# Side-chain swaps in a minibinder against tubulin-specific chaperone A

The target was tubulin-specific chaperone A from Hexacorallia: MAAAVDPRLRQLKIKTGIVKRLAKEKTMYEKEVVDQGKKVENMIAENQDEHDIKKQKEVLEESRIMIPDCKRRLKTAYQDLSNLAAECEKDLSDKEDYIQAKQMLEQTVLED

The starting design was an 87-residue helical minibinder: GISREELRARVRESLGRAERRGFDKAARFLEFLDKQLQVLENDDGDGAELVAAAIMRAYERVTGLAAERPPTDEELRRLFDAVSAAL

Folding the sequences together gives this model.
Amino acid sequence: MAAAVDPRLRQLKIKTGIVKRLAKEKTMYEKEVVDQGKKVENMIAENQDEHDIKKQKEVLEESRIMIPDCKRRLKTAYQDLSNLAAECEKDLSDKEDYIQAKQMLEQTVLED
Amino acid sequence: GISREELRARVRESLGRAERRGFDKAARFLEFLDKQLQVLENDDGDGAELVAAAIMRAYERVTGLAAERPPTDEELRRLFDAVSAAL
Repeated sequence: MAAAVDPRLRQLKIKTGIVKRLAKEKTMYEKEVVDQGKKVENMIAENQDEHDIKKQKEVLEESRIMIPDCKRRLKTAYQDLSNLAAECEKDLSDKEDYIQAKQMLEQTVLED
Repeated sequence: GISREELRARVRESLGRAERRGFDKAARFLEFLDKQLQVLENDDGDGAELVAAAIMRAYERVTGLAAERPPTDEELRRLFDAVSAAL
């Protein structure tokens, strides 16, 4: 089946997308924690209602807990992609989906 | 079809309605779906797959299920029922 499309190329593309989206999700929550923290500080400085400040702190905490979850899932997704890329290196290293997978692995910073 | 930006705007509008009506589970799901659609902004992957991924991630968040597998048809049906109550 020399002309057949290797199904591992589609898996490389899917797993690359998973890593990309988890990294973006983590960055989004990191930014939201910063922004929501500033919002809480401003509400306190403006002497806004204590109930409203409490609700805003709950929103902040919800975003904060998502960061460890994203890190765990990102590590798993990274490892899965890395394993597949290693299996594909000999046969598929000149293919675009492989190159994109390697670039994503290189760009992605894991926090152990 | 509808752009992901237009879908996100409609999700935000529905979130506002769910919050005002006190439909807490629907509001939480729509909030997480909005965040997932933000993650997909400018992603050039397959649109249907990206929307499905966003729904699955938001579903996982609301239900507490680990993302070890795709949701079953029953899990998706329960999700659709919950979202329909908000719309």

The site lay along the target's helices. It included a basic stretch (Arg10, Lys13, Lys20, Arg21, Lys24), the acids Glu25, Glu32 and Glu62, and hydrophobic surface from Ile14, Ile18, Leu22, Met28, Tyr29, Val59 and Met66. All structures and changes in binding described here were computed, not measured.

## Round 1: Arg28Ala

The starting design could not be placed reliably on the target, so its Arg28, in helix 2, had no assignable partners. Shortening it to alanine was predicted to be deleterious. The variant's placement was also uncertain, leaving no contacts to explain the result, and the start remained the running best.

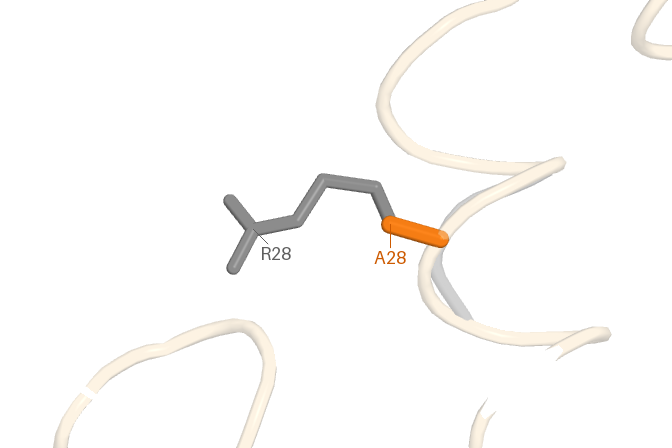
Arg28Ala, with the old binder laid onto the new pose, the old side chain gray and the new one orange; target residues, blue elsewhere, are too distant to draw. Each close-up shows one of several predicted models, with close polar atoms joined by dashes; the description keeps to bonds found in a majority of the models.

## Round 2: Glu31Arg

This swap reversed the charge of Glu31 in the binder's helix 2, whose partners were likewise unknown. Predicted affinity rose sharply, making this variant the running best. It had a defined pose, with Arg31 lying against the target's Val59 and forming a salt bridge to its Glu62. Arginine probably supplied attraction where glutamate would have been repelled.

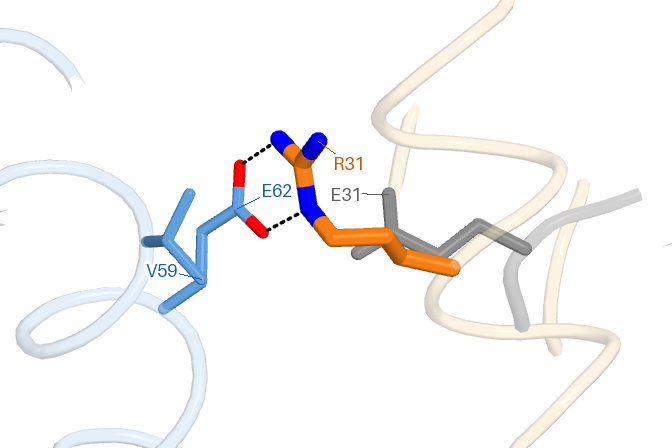
Glu31Arg with the target's Val59 and Glu62.

## Round 3: Phe32Asn and Arg61Met

The binder's Phe32 (helix 2) and Arg61 (helix 3) both rested on target Met66. Replacing them was predicted to diminish binding. Asn32 hydrogen-bonded to target Tyr29, Met61 found no lasting partner, and the binder shifted. Lost packing around Met66 was a plausible cause, though neither swap could be blamed separately.

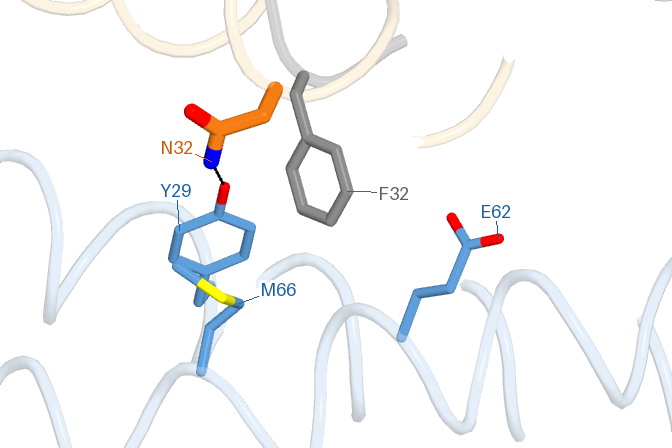
Phe32Asn with the target's Tyr29, Glu62 and Met66.

## Round 4: Asp46Glu and Ala66Leu

Neither Asp46, in a binder loop, nor Ala66, in its helix 3, had a persistent contact with the target. Together the swaps were predicted to be beneficial, and both were carried forward.

In a shifted pose, Glu46 formed a salt bridge with the target's Arg10, leaned on its Lys13 and Ile14, and made a backbone hydrogen bond with its Arg21. Leu66 stayed off the interface. Glutamate's extra reach was the likelier explanation, but it was not tested alone.

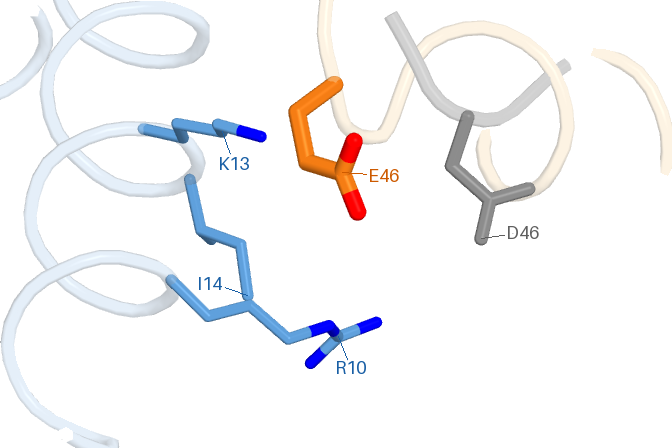
Asp46Glu with the target's Arg10, Lys13 and Ile14, the old binder laid onto the new pose.

## Round 5: Arg28Asn, Gln36His and Gly47Glu

In the binder's helix 2, Arg28 lay against target Glu62 and Gln36 hydrogen-bonded to target Glu25, while loop residue Gly47 grazed target Arg21. The combination was predicted to be neutral and was set aside.

His36 packed and hydrogen-bonded with the target's Glu25 and Tyr29, Glu47 reached target Ile18, and Asn28 made only faint contact. The binder's Arg31 lost its salt bridge, so gains and losses may have cancelled.

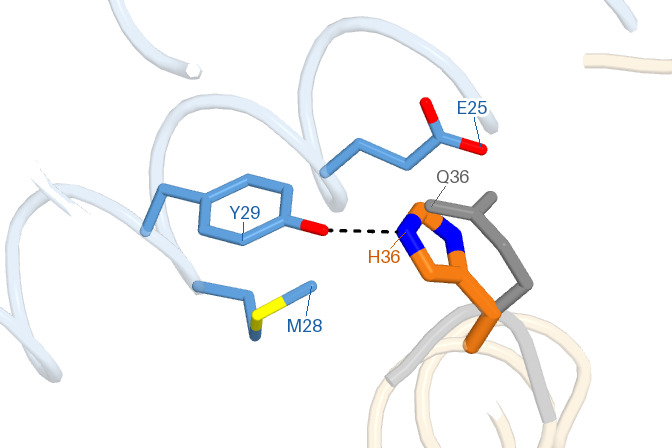
Gln36His with the target's Glu25, Met28 and Tyr29.

## Round 6: Val39Asp

Val39, in the binder's helix 2, nestled among the target's Arg21, Lys24, Glu25 and Met28, with a backbone hydrogen bond to Lys24. Aspartate was predicted to destabilize the complex severely, and no reliable pose remained. Charged residues have hydrocarbon stems, which probably helped form a greasy seat for valine. Burying a carboxylate there would mean stripping away its water at high cost.

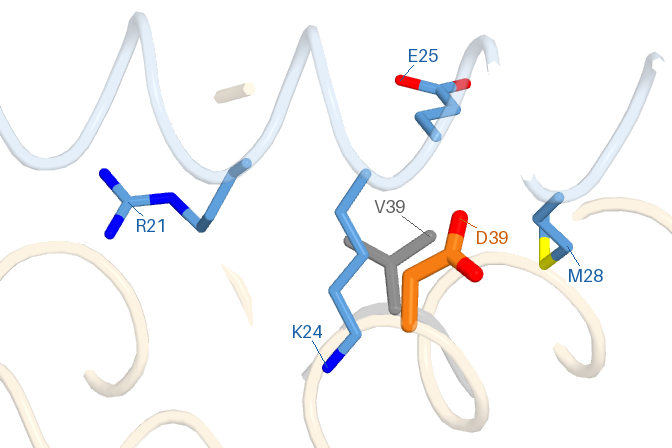
Val39Asp laid onto the earlier design's pose, with the target's Arg21, Lys24, Glu25 and Met28.

## Round 7: Asp43Glu

The binder's loop residue Asp43 only brushed target Arg21. Lengthening it by one methylene was predicted to boost binding, and the swap joined the running best. Glu43 packed against the target's Lys20 and Arg21 and formed salt bridges with its Lys20 and Lys24. In this background, the longer acid apparently reached charges that aspartate missed.

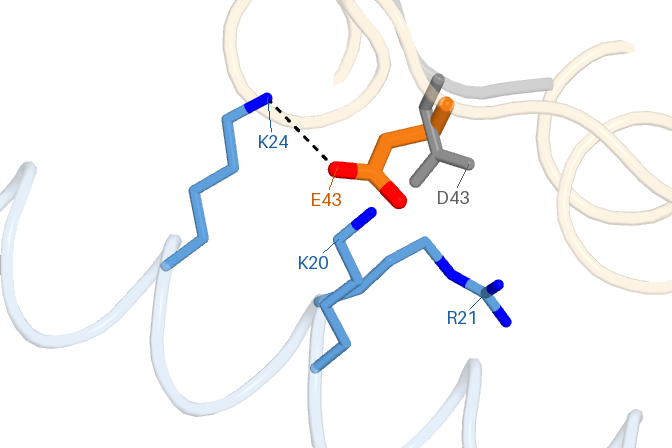
Asp43Glu with the target's Lys20, Arg21 and Lys24.

## Round 8: Met56Leu and Leu87Val

Met56, in the binder's helix 3, had no regular target partner, and the C-terminal Leu87 skimmed the target's Ile18, Arg21, Glu25 and Arg73. Predicted affinity hardly moved, and neither swap was kept. Leu56 remained out of contact, while Val87 settled on target Leu22, perhaps an even trade for leucine's glancing contacts.

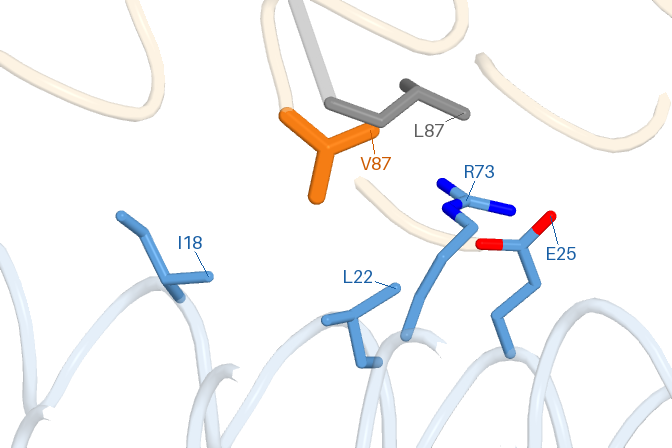
Leu87Val with the target's Ile18, Leu22, Glu25 and Arg73.

## Round 9: Met56Leu

The binder's Met56, off the interface, was next changed alone. The swap was predicted to be neutral. Leucine did not engage the target either, so exchanging these similarly sized hydrophobic residues probably left the binding face undisturbed.

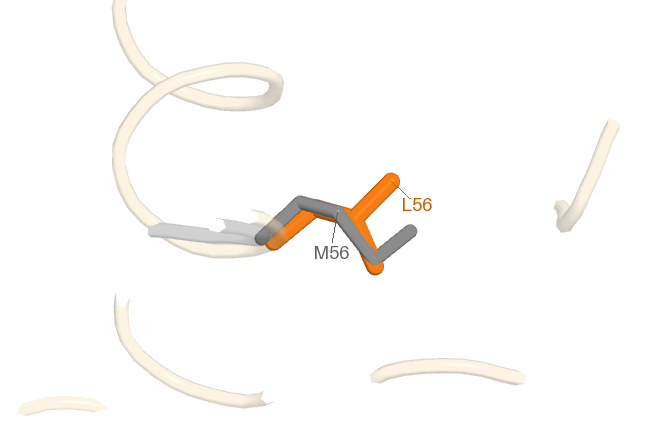
Met56Leu, with no target residue near enough to draw.

## Round 10: Leu87Val

The other half of that pair shortened the binder's Leu87, with its light touch around target Arg21. This variant was neither a better nor a poorer predicted binder. Val87 again sat against target Leu22, and the single swaps suggested that round 8 had concealed no opposing effects.

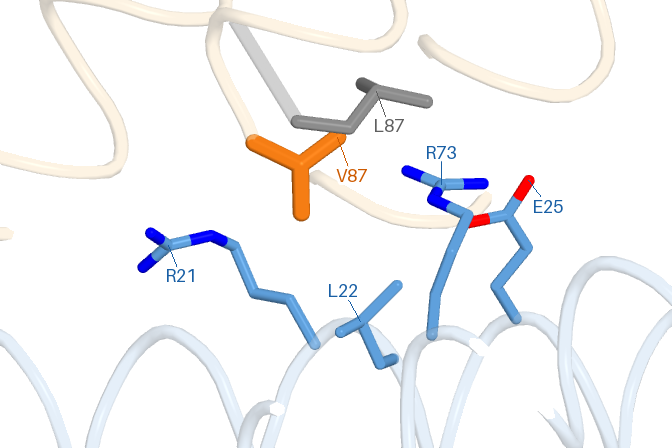
Leu87Val with the target's Arg21, Leu22, Glu25 and Arg73.

## Round 11: Gly47Asp

The binder's loop residue Gly47, in marginal contact with target Arg21, received a short acidic side chain. Predicted affinity fell. Asp47 packed against the target's Gly17 and formed a salt bridge with its Arg21, but binder Glu43 stopped packing on that arginine. The acids may have competed for one partner, whereas Glu47 in round 5 had rested on target Ile18.

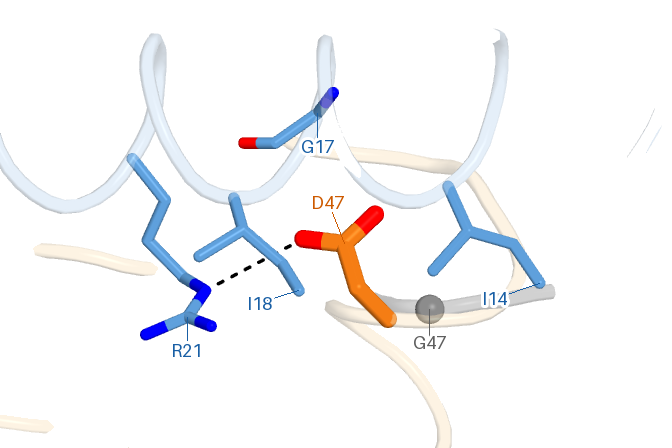
Gly47Asp with the target's Ile14, Gly17, Ile18 and Arg21.

## Round 12: Arg28Ala

This swap was repeated on the running best, where binder Arg28 lay against target Glu62. This time it was predicted to be neutral, and arginine stayed. Ala28 scarcely reached Glu62, and binder Phe80 came away from target Met66. The contrast with round 1 suggested that the effect depended on the surrounding sequence.

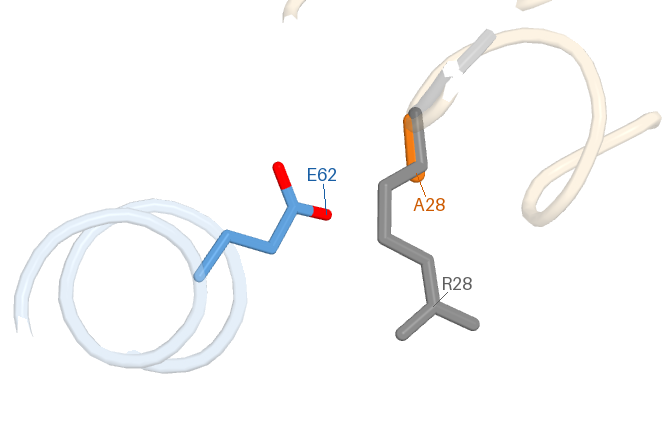
Arg28Ala with the target's Glu62.

## Round 13: Val51Tyr

Val51, in the binder's helix 3, just reached target Arg21. Tyrosine left predicted binding about level and was not adopted. Its ring found no stable partner, which may explain why, although binder Leu87 gained packing on target Leu22 and a backbone hydrogen bond with target Arg21.

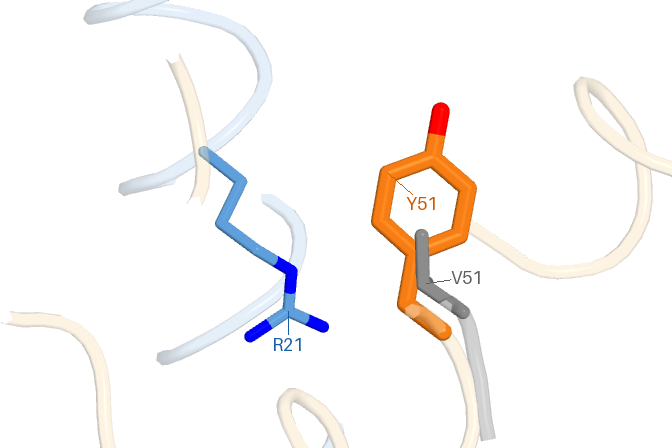
Val51Tyr with the target's Arg21.

## Round 14: Lys35Tyr and Ala48Val

Lys35, in the binder's helix 2, lay across the target's Met28 and Tyr29 and formed a salt bridge with its Glu32. Ala48, in binder helix 3, grazed target Arg21. The double variant was a much poorer predicted binder.

Tyr35 kept the packing and hydrogen-bonded to the target's backbone, but the salt bridge vanished, as did binder Glu43's packing on Arg21. Val48 remained peripheral. Losing the positive charge was a likely cause, though a cost from valine could not be excluded.

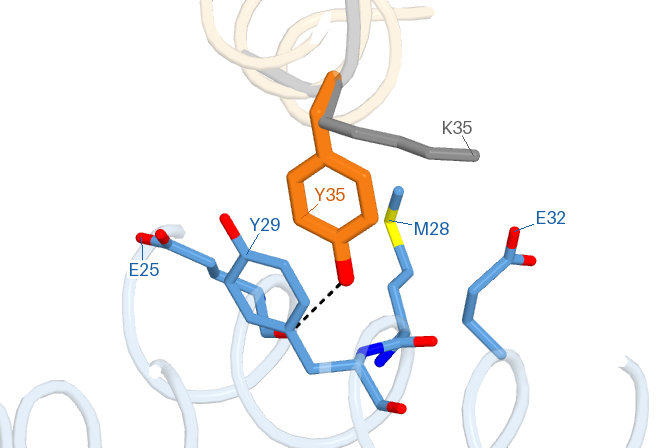
Lys35Tyr with the target's Glu25, Met28, Tyr29 and Glu32.

## Round 15: Arg28Ala, Glu43Asp and Val51Tyr

Beforehand, binder Arg28 rested on target Glu62, binder Glu43 engaged the target's Lys20, Arg21 and Lys24, and binder Val51 brushed Arg21. The trio was predicted to stabilize the complex, and all three entered the running best.

Asp43 formed a salt bridge with Arg21, while Ala28 and Tyr51 touched the target only lightly. Binder Glu46 regained the packing and backbone hydrogen bond seen in round 4. Singly, Arg28Ala and Val51Tyr had just appeared neutral and glutamate had been favored at 43, so the benefit probably arose from the combination, perhaps through a reseated loop.

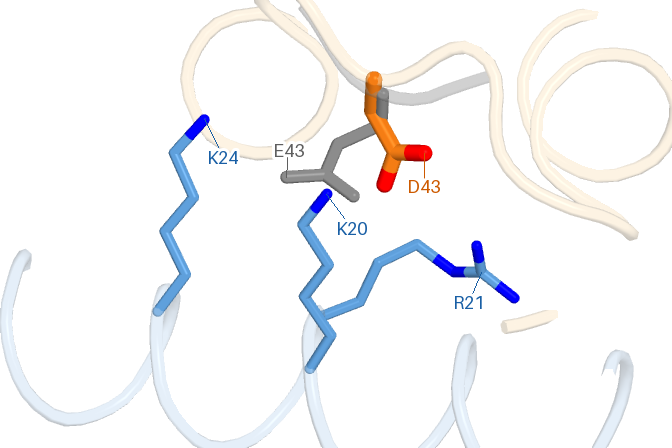
Glu43Asp with the target's Lys20, Arg21 and Lys24.

## Round 16: Arg31Lys, Leu40Ile and Leu87Phe

In the binder's helix 2, Arg31 held the target's Val59 and Glu62, and Leu40 skimmed its Arg21. Binder Leu87 now packed against the target's Ile18, Arg21 and Leu22. These swaps were predicted to be strongly deleterious.

The binder moved, with Ile40 meeting target Arg21 and Phe87 meeting target Ile14 and Ile18. Lys31 had no lasting contact, and binder Asp43 lost its salt bridge. Lysine may have lacked arginine's reach, or the other swaps may have displaced the binder.

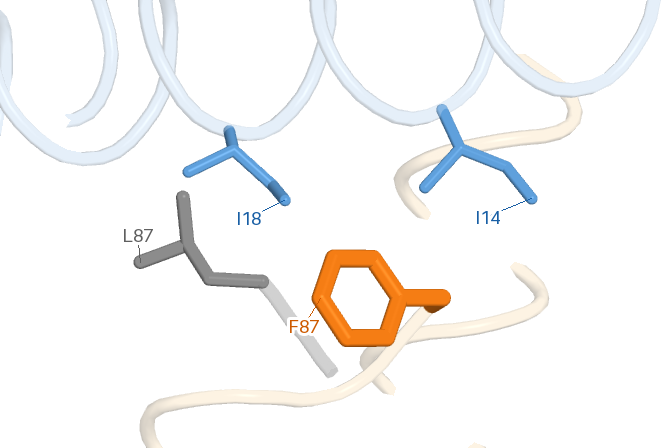
Leu87Phe with the target's Ile14 and Ile18, the old binder laid onto the new pose.

## Round 17: Gly16Ala, Ala28Arg and Arg31Gln

The binder's Gly16, in helix 1, was off the interface, its Ala28 grazed target Glu62, and its Arg31 paired with that acid. The swaps were predicted to diminish binding. Arg28 took over the salt bridge, Gln31 only brushed target Val59, and Ala16 found no partner. Arginine at 28 seemingly could not replace the combined packing and charge pairing at 31, although no swap was isolated.

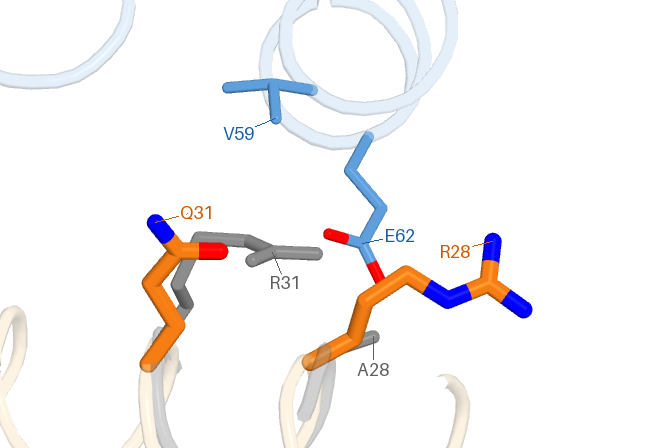
Ala28Arg and Arg31Gln with the target's Val59 and Glu62.

## Round 18: Lys35Arg

Binder Lys35 lay against the target's Met28, Tyr29 and Glu32, pairing with the acid. With arginine, predicted affinity was essentially unchanged, so lysine stayed. Arg35 kept those contacts and added a salt bridge to target Glu62 and a hydrogen bond to target Ser63, while binder Gln36 lost its bond to Tyr29. Either long, positive side chain seemed to suffice.

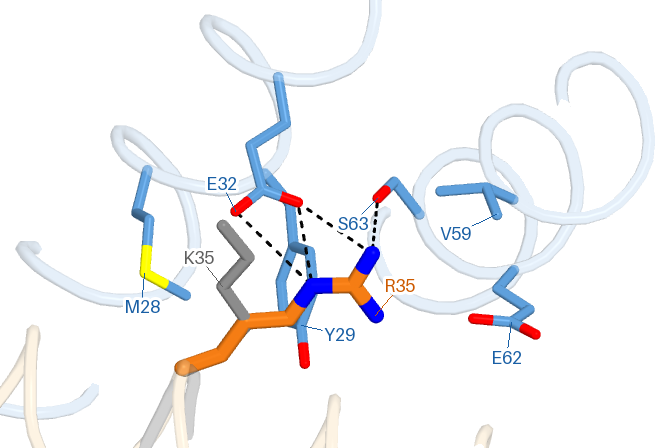
Lys35Arg with the target's Met28, Tyr29, Glu32, Glu62 and Ser63.

## Round 19: Ser84Arg

Ser84, in the binder's helix 4, made a backbone hydrogen bond with target Arg73. The swap was predicted to be neutral and was not retained. Arg84 formed salt bridges with the target's Glu25 and Asp69 but sat close to its positive Arg73, and binder Leu87 lost some contacts. Repulsion and a loosened terminus may have offset the new pairings.

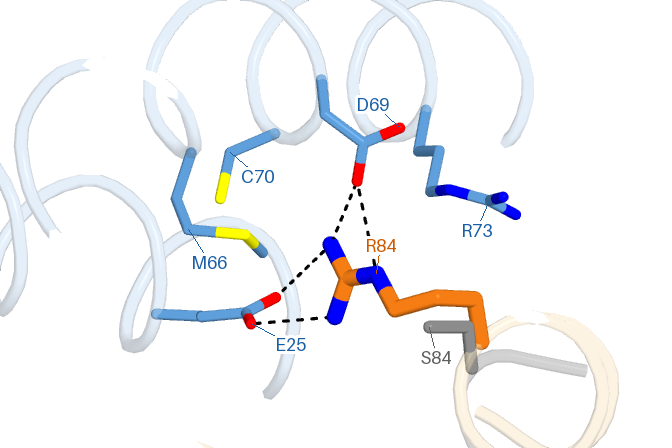
Ser84Arg with the target's Glu25, Met66, Asp69, Cys70 and Arg73.

## What the target wants from a binder

The best design overall came from round 15 and was a far better predicted binder than the start. It carried Arg28Ala, Glu31Arg, Asp46Glu, Val51Tyr and Ala66Leu.

Its sequence was: GISREELRARVRESLGRAERRGFDKAAAFLRFLDKQLQVLENDDGEGAELYAAAIMRAYERVTGLLAERPPTDEELRRLFDAVSAAL

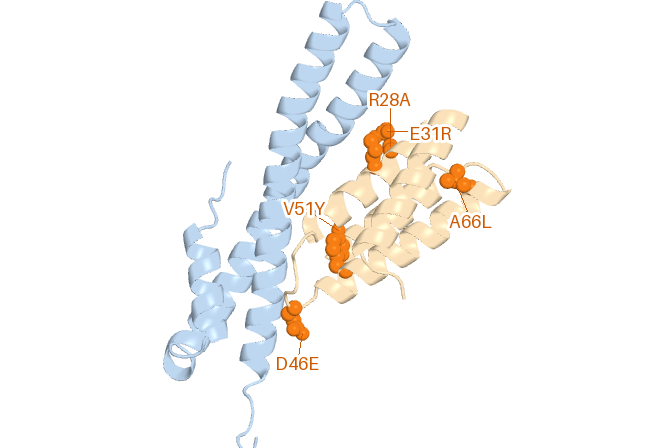
The final complex, with the target pale blue, the binder pale orange and side chains that differ from the start as orange spheres.

The predictions favored an interface carried by the binder's helix 2. Single swaps gave the clearest support to arginine at 31, facing target Val59 and Glu62, and to hydrophobic valine at 39, beside target Met28. Combined swaps suggested keeping phenylalanine at 32 against target Met66 and a long, positive side chain at 35 near target Glu32. Binder Gln36 added hydrogen bonds to target Glu25 and Tyr29.

Toward the target's basic stretch, the predictions favored an acidic binder loop, with glutamate at 46 and either acid at 43, depending on the background. The binder's Phe80 and Leu87 supplied further hydrophobic packing.

The predictions argued against glutamate at binder position 31 and aspartate at 39 or 47, and against combinations that removed Arg31, Phe32 or the charge at 35. An added salt bridge was no guarantee of higher predicted affinity, particularly when existing contacts gave way.